User: Which surface of the DUF222 domain-containing protein from Microbacterium does this nanobody cover?

Target: MTTIDQRCADILAPATELLAATVSAGFNQTGIPSALEAARELRAVLAQGTDGISSDTYLDWHATADDMLESMIRELEQGDPVAARKILTDPRLGLHKLTIACAGMPGW

Starting binder: DVQLVESGGGLVQPGGSLRLSCAASESISRFHFMAWYRQGPGEQRELVAVISHKGKTFYADSVKGRFTISRDNAKNMVYLLMSNLRPEDTAVYYCNRITDGPWGQGTQVTVSS

The predicted pose of the binder on its target:
Amino acid sequence: MTTIDQRCADILAPATELLAATVSAGFNQTGIPSALEAARELRAVLAQGTDGISSDTYLDWHATADDMLESMIRELEQGDPVAARKILTDPRLGLHKLTIACAGMPGW
Amino acid sequence: DVQLVESGGGLVQPGGSLRLSCAASESISRFHFMAWYRQGPGEQRELVAVISHKGKTFYADSVKGRFTISRDNAKNMVYLLMSNLRPEDTAVYYCNRITDGPWGQGTQVTVSS
Repeated sequence: MTTIDQRCADILAPATELLAATVSAGFNQTGIPSALEAARELRAVLAQGTDGISSDTYLDWHATADDMLESMIRELEQGDPVAARKILTDPRLGLHKLTIACAGMPGW
Repeated sequence: DVQLVESGGGLVQPGGSLRLSCAASESISRFHFMAWYRQGPGEQRELVAVISHKGKTFYADSVKGRFTISRDNAKNMVYLLMSNLRPEDTAVYYCNRITDGPWGQGTQVTVSS
């Protein structure tokens, strides 16, 4: 069982690394493996489920987040890290809603 | 809806420096990531630099070591200090909350001898 406070703490590092690795991969394709690793690590956190999480904003983001990450992985595997970054930074479906859900929490 | 207004662009010689400013219409302390993007002539808009609310920074490889992003949450400002400018840095620069829109007017930076 995970509270919203604990989920935001657990997801901060993988989400930050995903952003950094994906931006880097867009400028140097040798960075694609690091971006793939970060995306898979974030999916592993999401796979722990949402039991105990009461934040509606977080749950709304979580409901489509795995699909977003799968789409990013597909683009990265096809050698298109710019498309992957555009998915990650999409204002509706990307990381934006997660940053709102965790706003004000330690590290956020 | 937060509104972001970019300023500080201009014409500069190669090797020169500029500081761009981004003024927000509301408090930026609630936004974990703030970012600068740029769009050069005939190019797609690209992400240049990102800063977290705790000050951790990320840069595109093409600008790493030359550009510095900073934020002043108390003044609702984000800055981009650009040093050792090159002609390929010529672009309209935009600030954003690490999203691909909506976009403000931007500020033009032109690096030309």

Advisor: It covers a mostly helical, largely nonpolar surface including target L19, A20, V23, F27, T99 and W108, while binder D100 forms a salt bridge with target R85. All structures and outcomes here are computed rather than measured. Numbering runs sequentially along each chain, not by an antibody scheme.

User: If the binder carries H32S in the first trial, does binding get stronger?

Advisor: No, it is predicted to weaken. H32, in CDR1, rests against target T99 and W108, whereas the serine variant cannot be placed reliably. Serine may be too short to reach them. The starting design remains the running best.

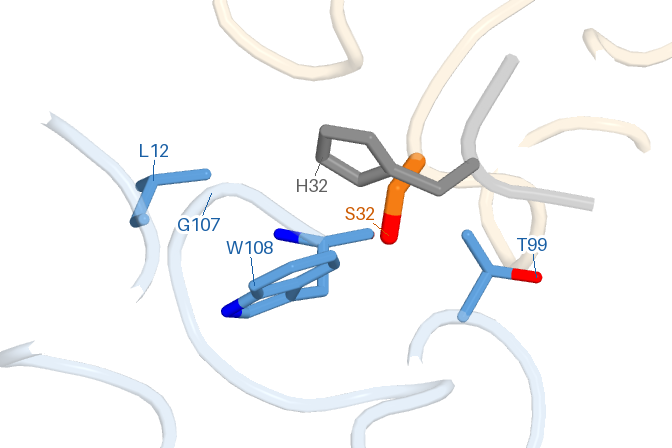
H32S near target T99 and W108, with the old side chain gray, the new one orange and target residues blue. The close-ups each come from a single predicted structure, whose polar contacts are dashed; the text counts only contacts that most of the models share.

User: Is H32F+S52I an improvement on the running best?

Advisor: Yes, a predicted improvement, and both swaps carry forward. F32 keeps histidine's contacts with target T99 and W108, while CDR2 position 52 has no stable contact before or after. A less polar ring may suit that patch, but neither swap is tested alone.

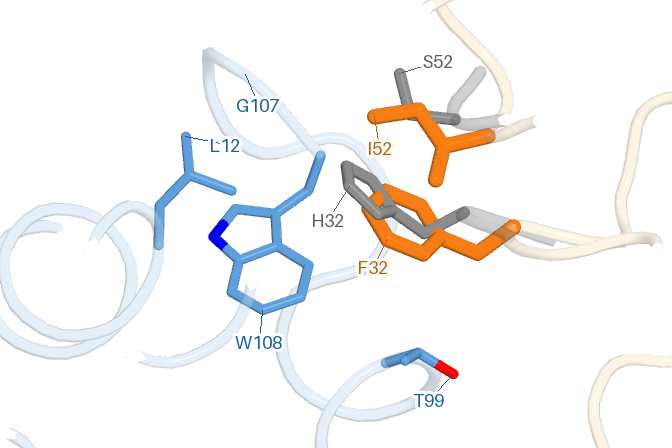
H32F+S52I with target L12, T99 and W108.

User: Does F32Y+I98V weaken or strengthen binding?

Advisor: It weakens predicted binding. F32 lies against target T99 and W108, and I98, in CDR3, grazes target L19 and T89. The variant has no dependable pose, so the contacts cannot say whether the added hydroxyl or the shorter side chain is responsible.

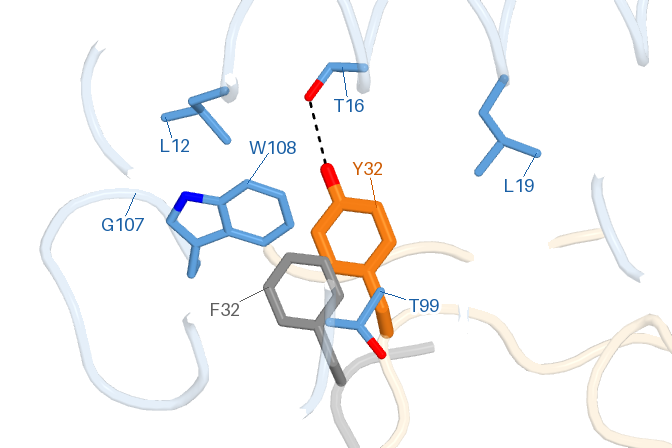
F32Y with target L19, T99 and W108.

User: Would H53S+I98H make binding stronger?

Advisor: No, it is expected to weaken. H53, in CDR2, touches target W108 and hydrogen-bonds to its backbone, while I98 brushes target L19 and T89. The variant's placement is uncertain, though polar histidine may be a poor neighbour for target L19.

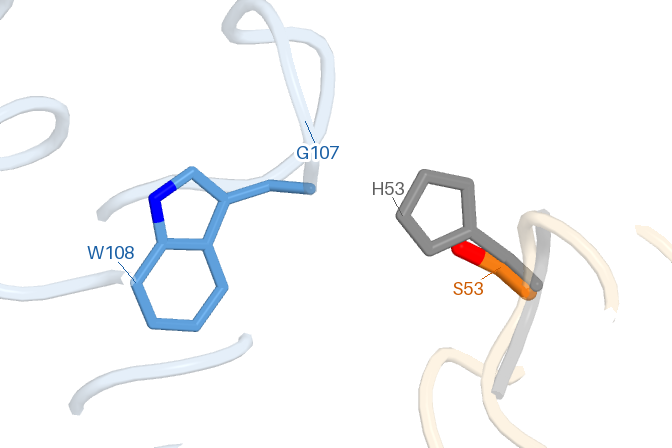
H53S laid onto the earlier design's pose, with target G107 and W108.

User: Does I98L improve on the running best?

Advisor: Yes, the predicted gain is large, and L98 is kept. Where isoleucine only skims target L19 and T89, leucine settles against both and adds a backbone hydrogen bond to target H96. Binder F33 and T99 also gain contact with that histidine, and binder K54 with target G107. Leucine is the same size but branches farther from the backbone, so shape probably explains the gain.

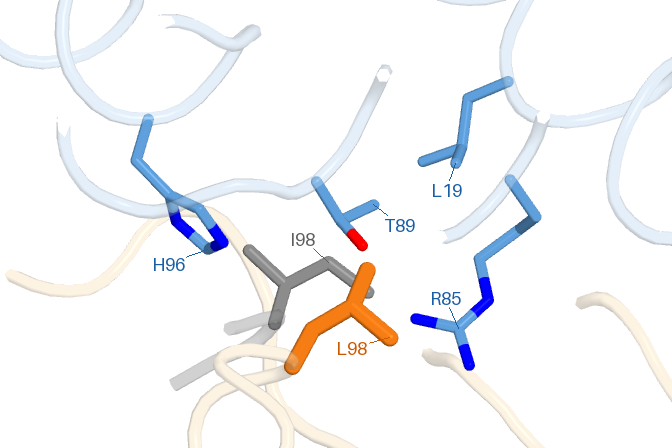
I98L with target L19, T89 and H96.

User: Does L98F+D100T strengthen or weaken binding?

Advisor: It weakens it sharply in the prediction. F98 still meets target L19 but trades target T89 and the H96 hydrogen bond for target L95 and T99. Neutral T100 touches target P91, losing aspartate's salt bridge to target R85. Either extra bulk or lost charge could be to blame.

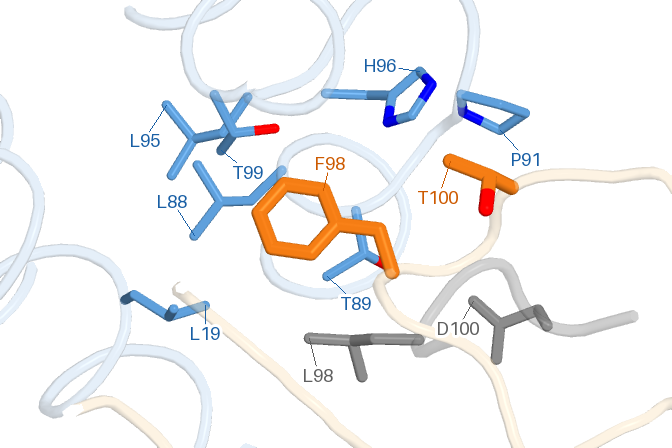
L98F+D100T with target L19, T89, P91 and L95.

User: With K56T+F58V, does binding get stronger?

Advisor: Yes, it is predicted to get much stronger, and this CDR2 pair joins the running best. K56 has no lasting contact, whereas T56 grazes target T16 and A20. F58 touches target L19 and A20, but V58 lies along target A20, V23, S24 and F27.

Binder F32, V50 and I52 gain target L12, V23 and A20 respectively, although some contacts go, including binder H53's hydrogen bond to target W108. Smaller side chains may let the helix sit closer, but the credit belongs to the pair.

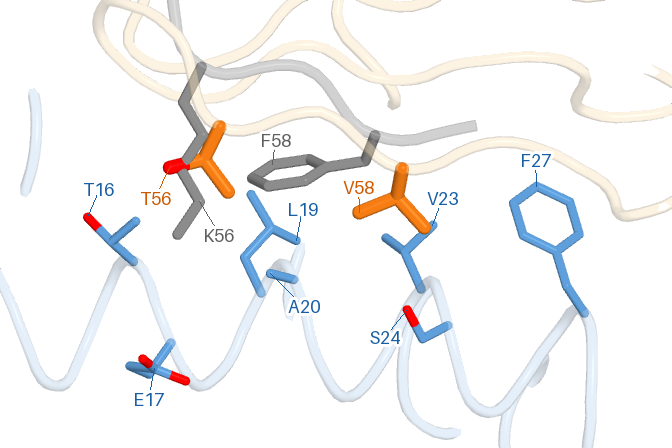
K56T+F58V with target T16, A20, V23, S24 and F27.

User: Is the binder's T99S variant an improvement?

Advisor: No, it is predicted to be roughly equal, so threonine stays. Both side chains touch target P91, suggesting that the methyl group adds little at this CDR3 position.

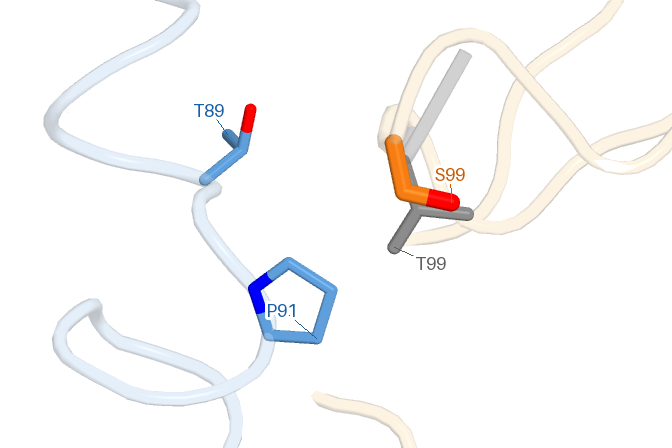
Binder T99S with target T89 and P91.

User: Does F32L+V58A weaken or strengthen binding?

Advisor: It greatly weakens modelled binding. F32 spans target L12, T16, T99 and W108, while L32 keeps only T99 of these and shifts to target L19 and L95. A58 retains just target F27 from valine's stretch of helix. Both swaps plausibly leave space unfilled.

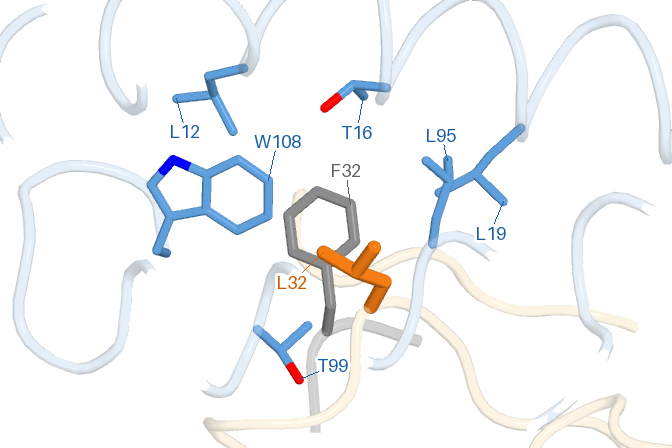
F32L with target L12, L19, L95, T99 and W108.

User: If the binder carries R97S, is binding stronger?

Advisor: No, predicted binding stays about the same, and R97 remains. This CDR3 arginine leans on target H96, while serine makes a backbone hydrogen bond to it, so the long, charged side chain seems dispensable.

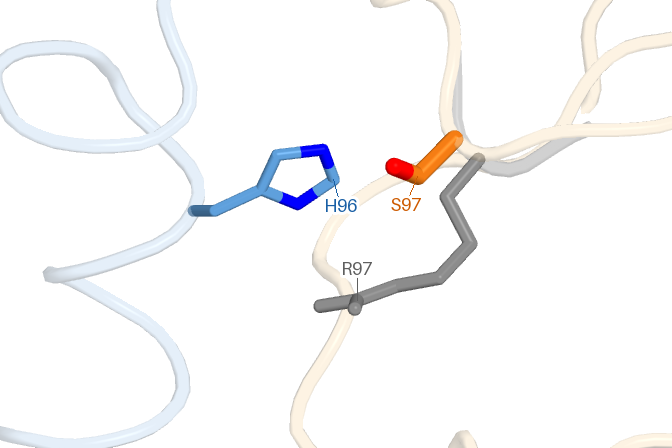
R97S with target H96.

User: Is F33I better than the running best?

Advisor: No, they are computed to be about level. In CDR1, F33 contacts target L19, T89 and L95, whereas I33 contacts target L19 and H96. Binder F32 also picks up target L19, perhaps compensating for the missing ring.

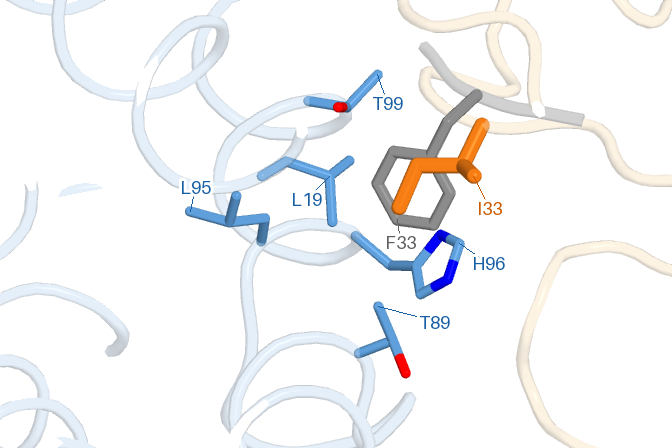
F33I with target L19, T89, L95 and H96.

User: Which way does F32Y+V58Y move binding?

Advisor: Toward much weaker binding, by prediction. Y32 holds target T99 and W108 but loses L12 and T16, and Y58 holds target A20 and V23 but loses S24 and F27. Binder V50 and I52 lose helix contacts too. A bulky ring at 58 may push the helix away, though F32Y could contribute.

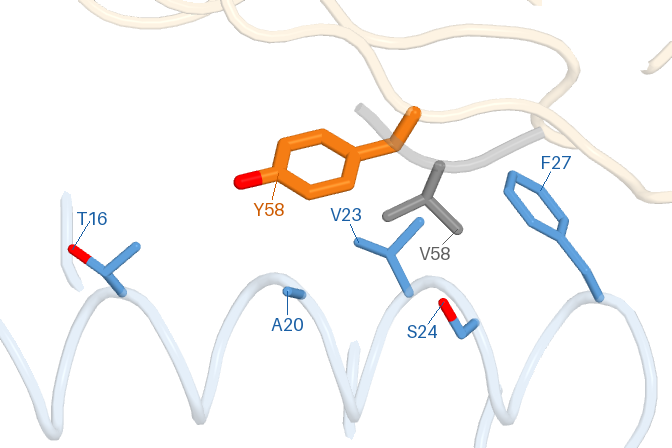
V58Y with target A20, V23, S24 and F27.

User: Would the binder hold more strongly with H53V+T99L?

Advisor: No, its hold is expected to weaken. H53 touches target L12 and hydrogen-bonds to the backbone of target G107, while valine merely brushes target T16 and G107. L99 keeps target P91 and adds H96. These contacts do not settle which swap hurts.

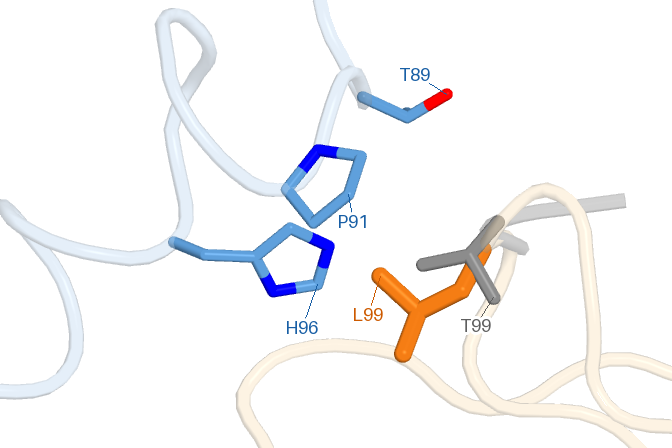
Binder T99L with target P91 and H96.

User: Is H53A an improvement?

Advisor: No, the prediction is roughly equal. Alanine gives up target L12 and the hydrogen bond, only skimming target G107. Losing those contacts therefore seems insufficient to explain the previous trial.

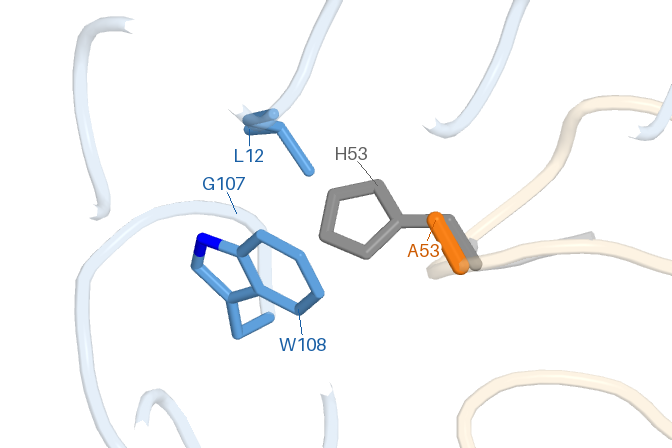
H53A with target L12, G107 and W108.

User: Does R30T+F33I weaken or strengthen binding?

Advisor: Neither, as predicted binding holds steady. CDR1 position 30 exchanges a faint touch on target T99 for contact with target A103. I33 keeps target L19 but drops T89 and L95, while binder F32 gains target L19. The changes may offset each other.

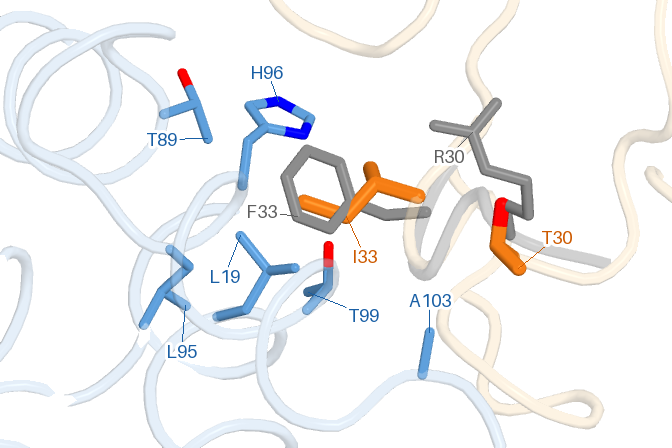
R30T+F33I with target L19, T89, L95, T99 and A103.

User: Does binding get stronger with F32K?

Advisor: No, it is modelled as about the same. Lysine loses target L12 and T16 but still lies against target T99 and W108, and hydrogen-bonds to the latter's backbone. Its long carbon chain and the new bond may stand in for the ring.

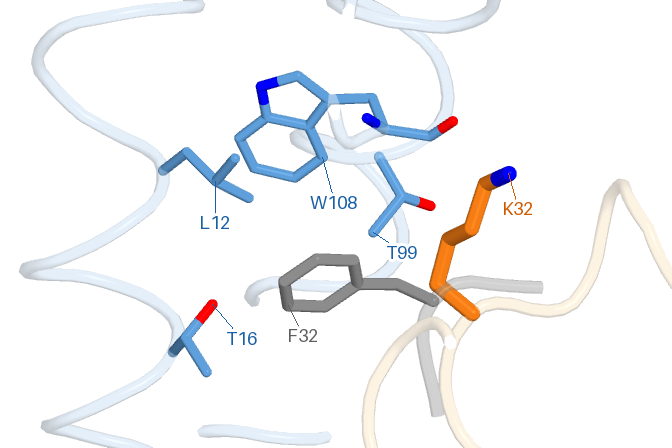
F32K with target L12, T16, T99 and W108.

User: Does H53T beat the running best?

Advisor: No, they are predicted to be comparable. Threonine grazes target G107, without histidine's hydrogen bond or its contact with target L12, again suggesting that these contribute little.

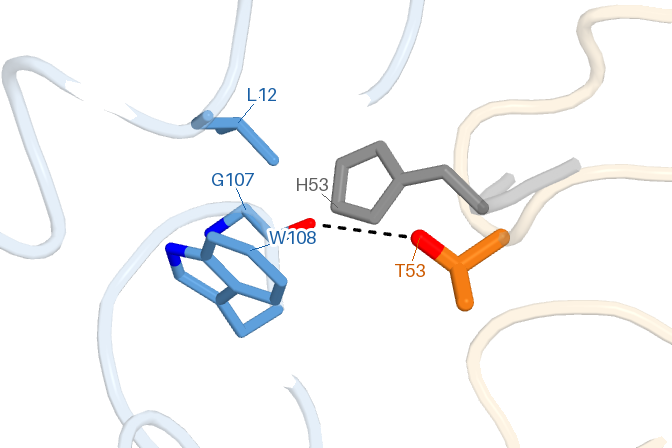
H53T with target L12, G107 and W108.

User: Does F33L strengthen or weaken binding?

Advisor: Neither, according to the prediction, so F33 stays. Leucine keeps target L19 and loses T89 and L95, while binder F32 gains target L19. As with isoleucine, a nonpolar contact there appears sufficient.

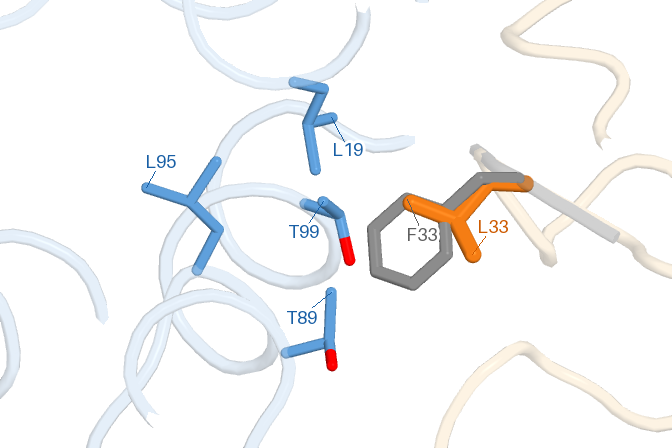
F33L with target L19, T89 and L95.

User: Which design is best overall?

Advisor: The one carrying H32F+S52I+K56T+F58V+I98L, which has a confidently modelled interface and is predicted to bind far better than the start.

Final binder: DVQLVESGGGLVQPGGSLRLSCAASESISRFFFMAWYRQGPGEQRELVAVIIHKGTTVYADSVKGRFTISRDNAKNMVYLLMSNLRPEDTAVYYCNRLTDGPWGQGTQVTVSS

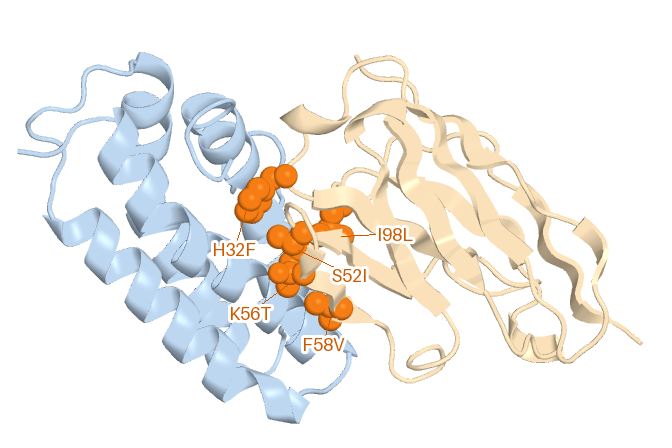
The final complex, with the target pale blue, the binder pale orange and side chains that differ from the start as orange spheres.

User: What does this target want from a binder?

Advisor: The predictions favor nonpolar side chains shaped to fit its helices. The clearest case is leucine at binder 98, against target L19, R85 and T89. Valine at binder 58, introduced alongside T56, covers target A20, V23, S24 and F27, with binder V50 and I52 on the same helix.

Binder 32 appears to need reach to target T99 and W108, which phenylalanine or lysine supplies, and binder 33 accepts phenylalanine, isoleucine or leucine against target L19. Binder D100's salt bridge to target R85 looks worth keeping, though it is never tested alone. Binder 53, 97 and 99 each tolerate a smaller residue.

The predictions disfavor serine at binder 32. On the less certain evidence of paired swaps, they also argue against tyrosine or leucine at 32, alanine or an aromatic ring at 58, and valine, histidine or phenylalanine at 98.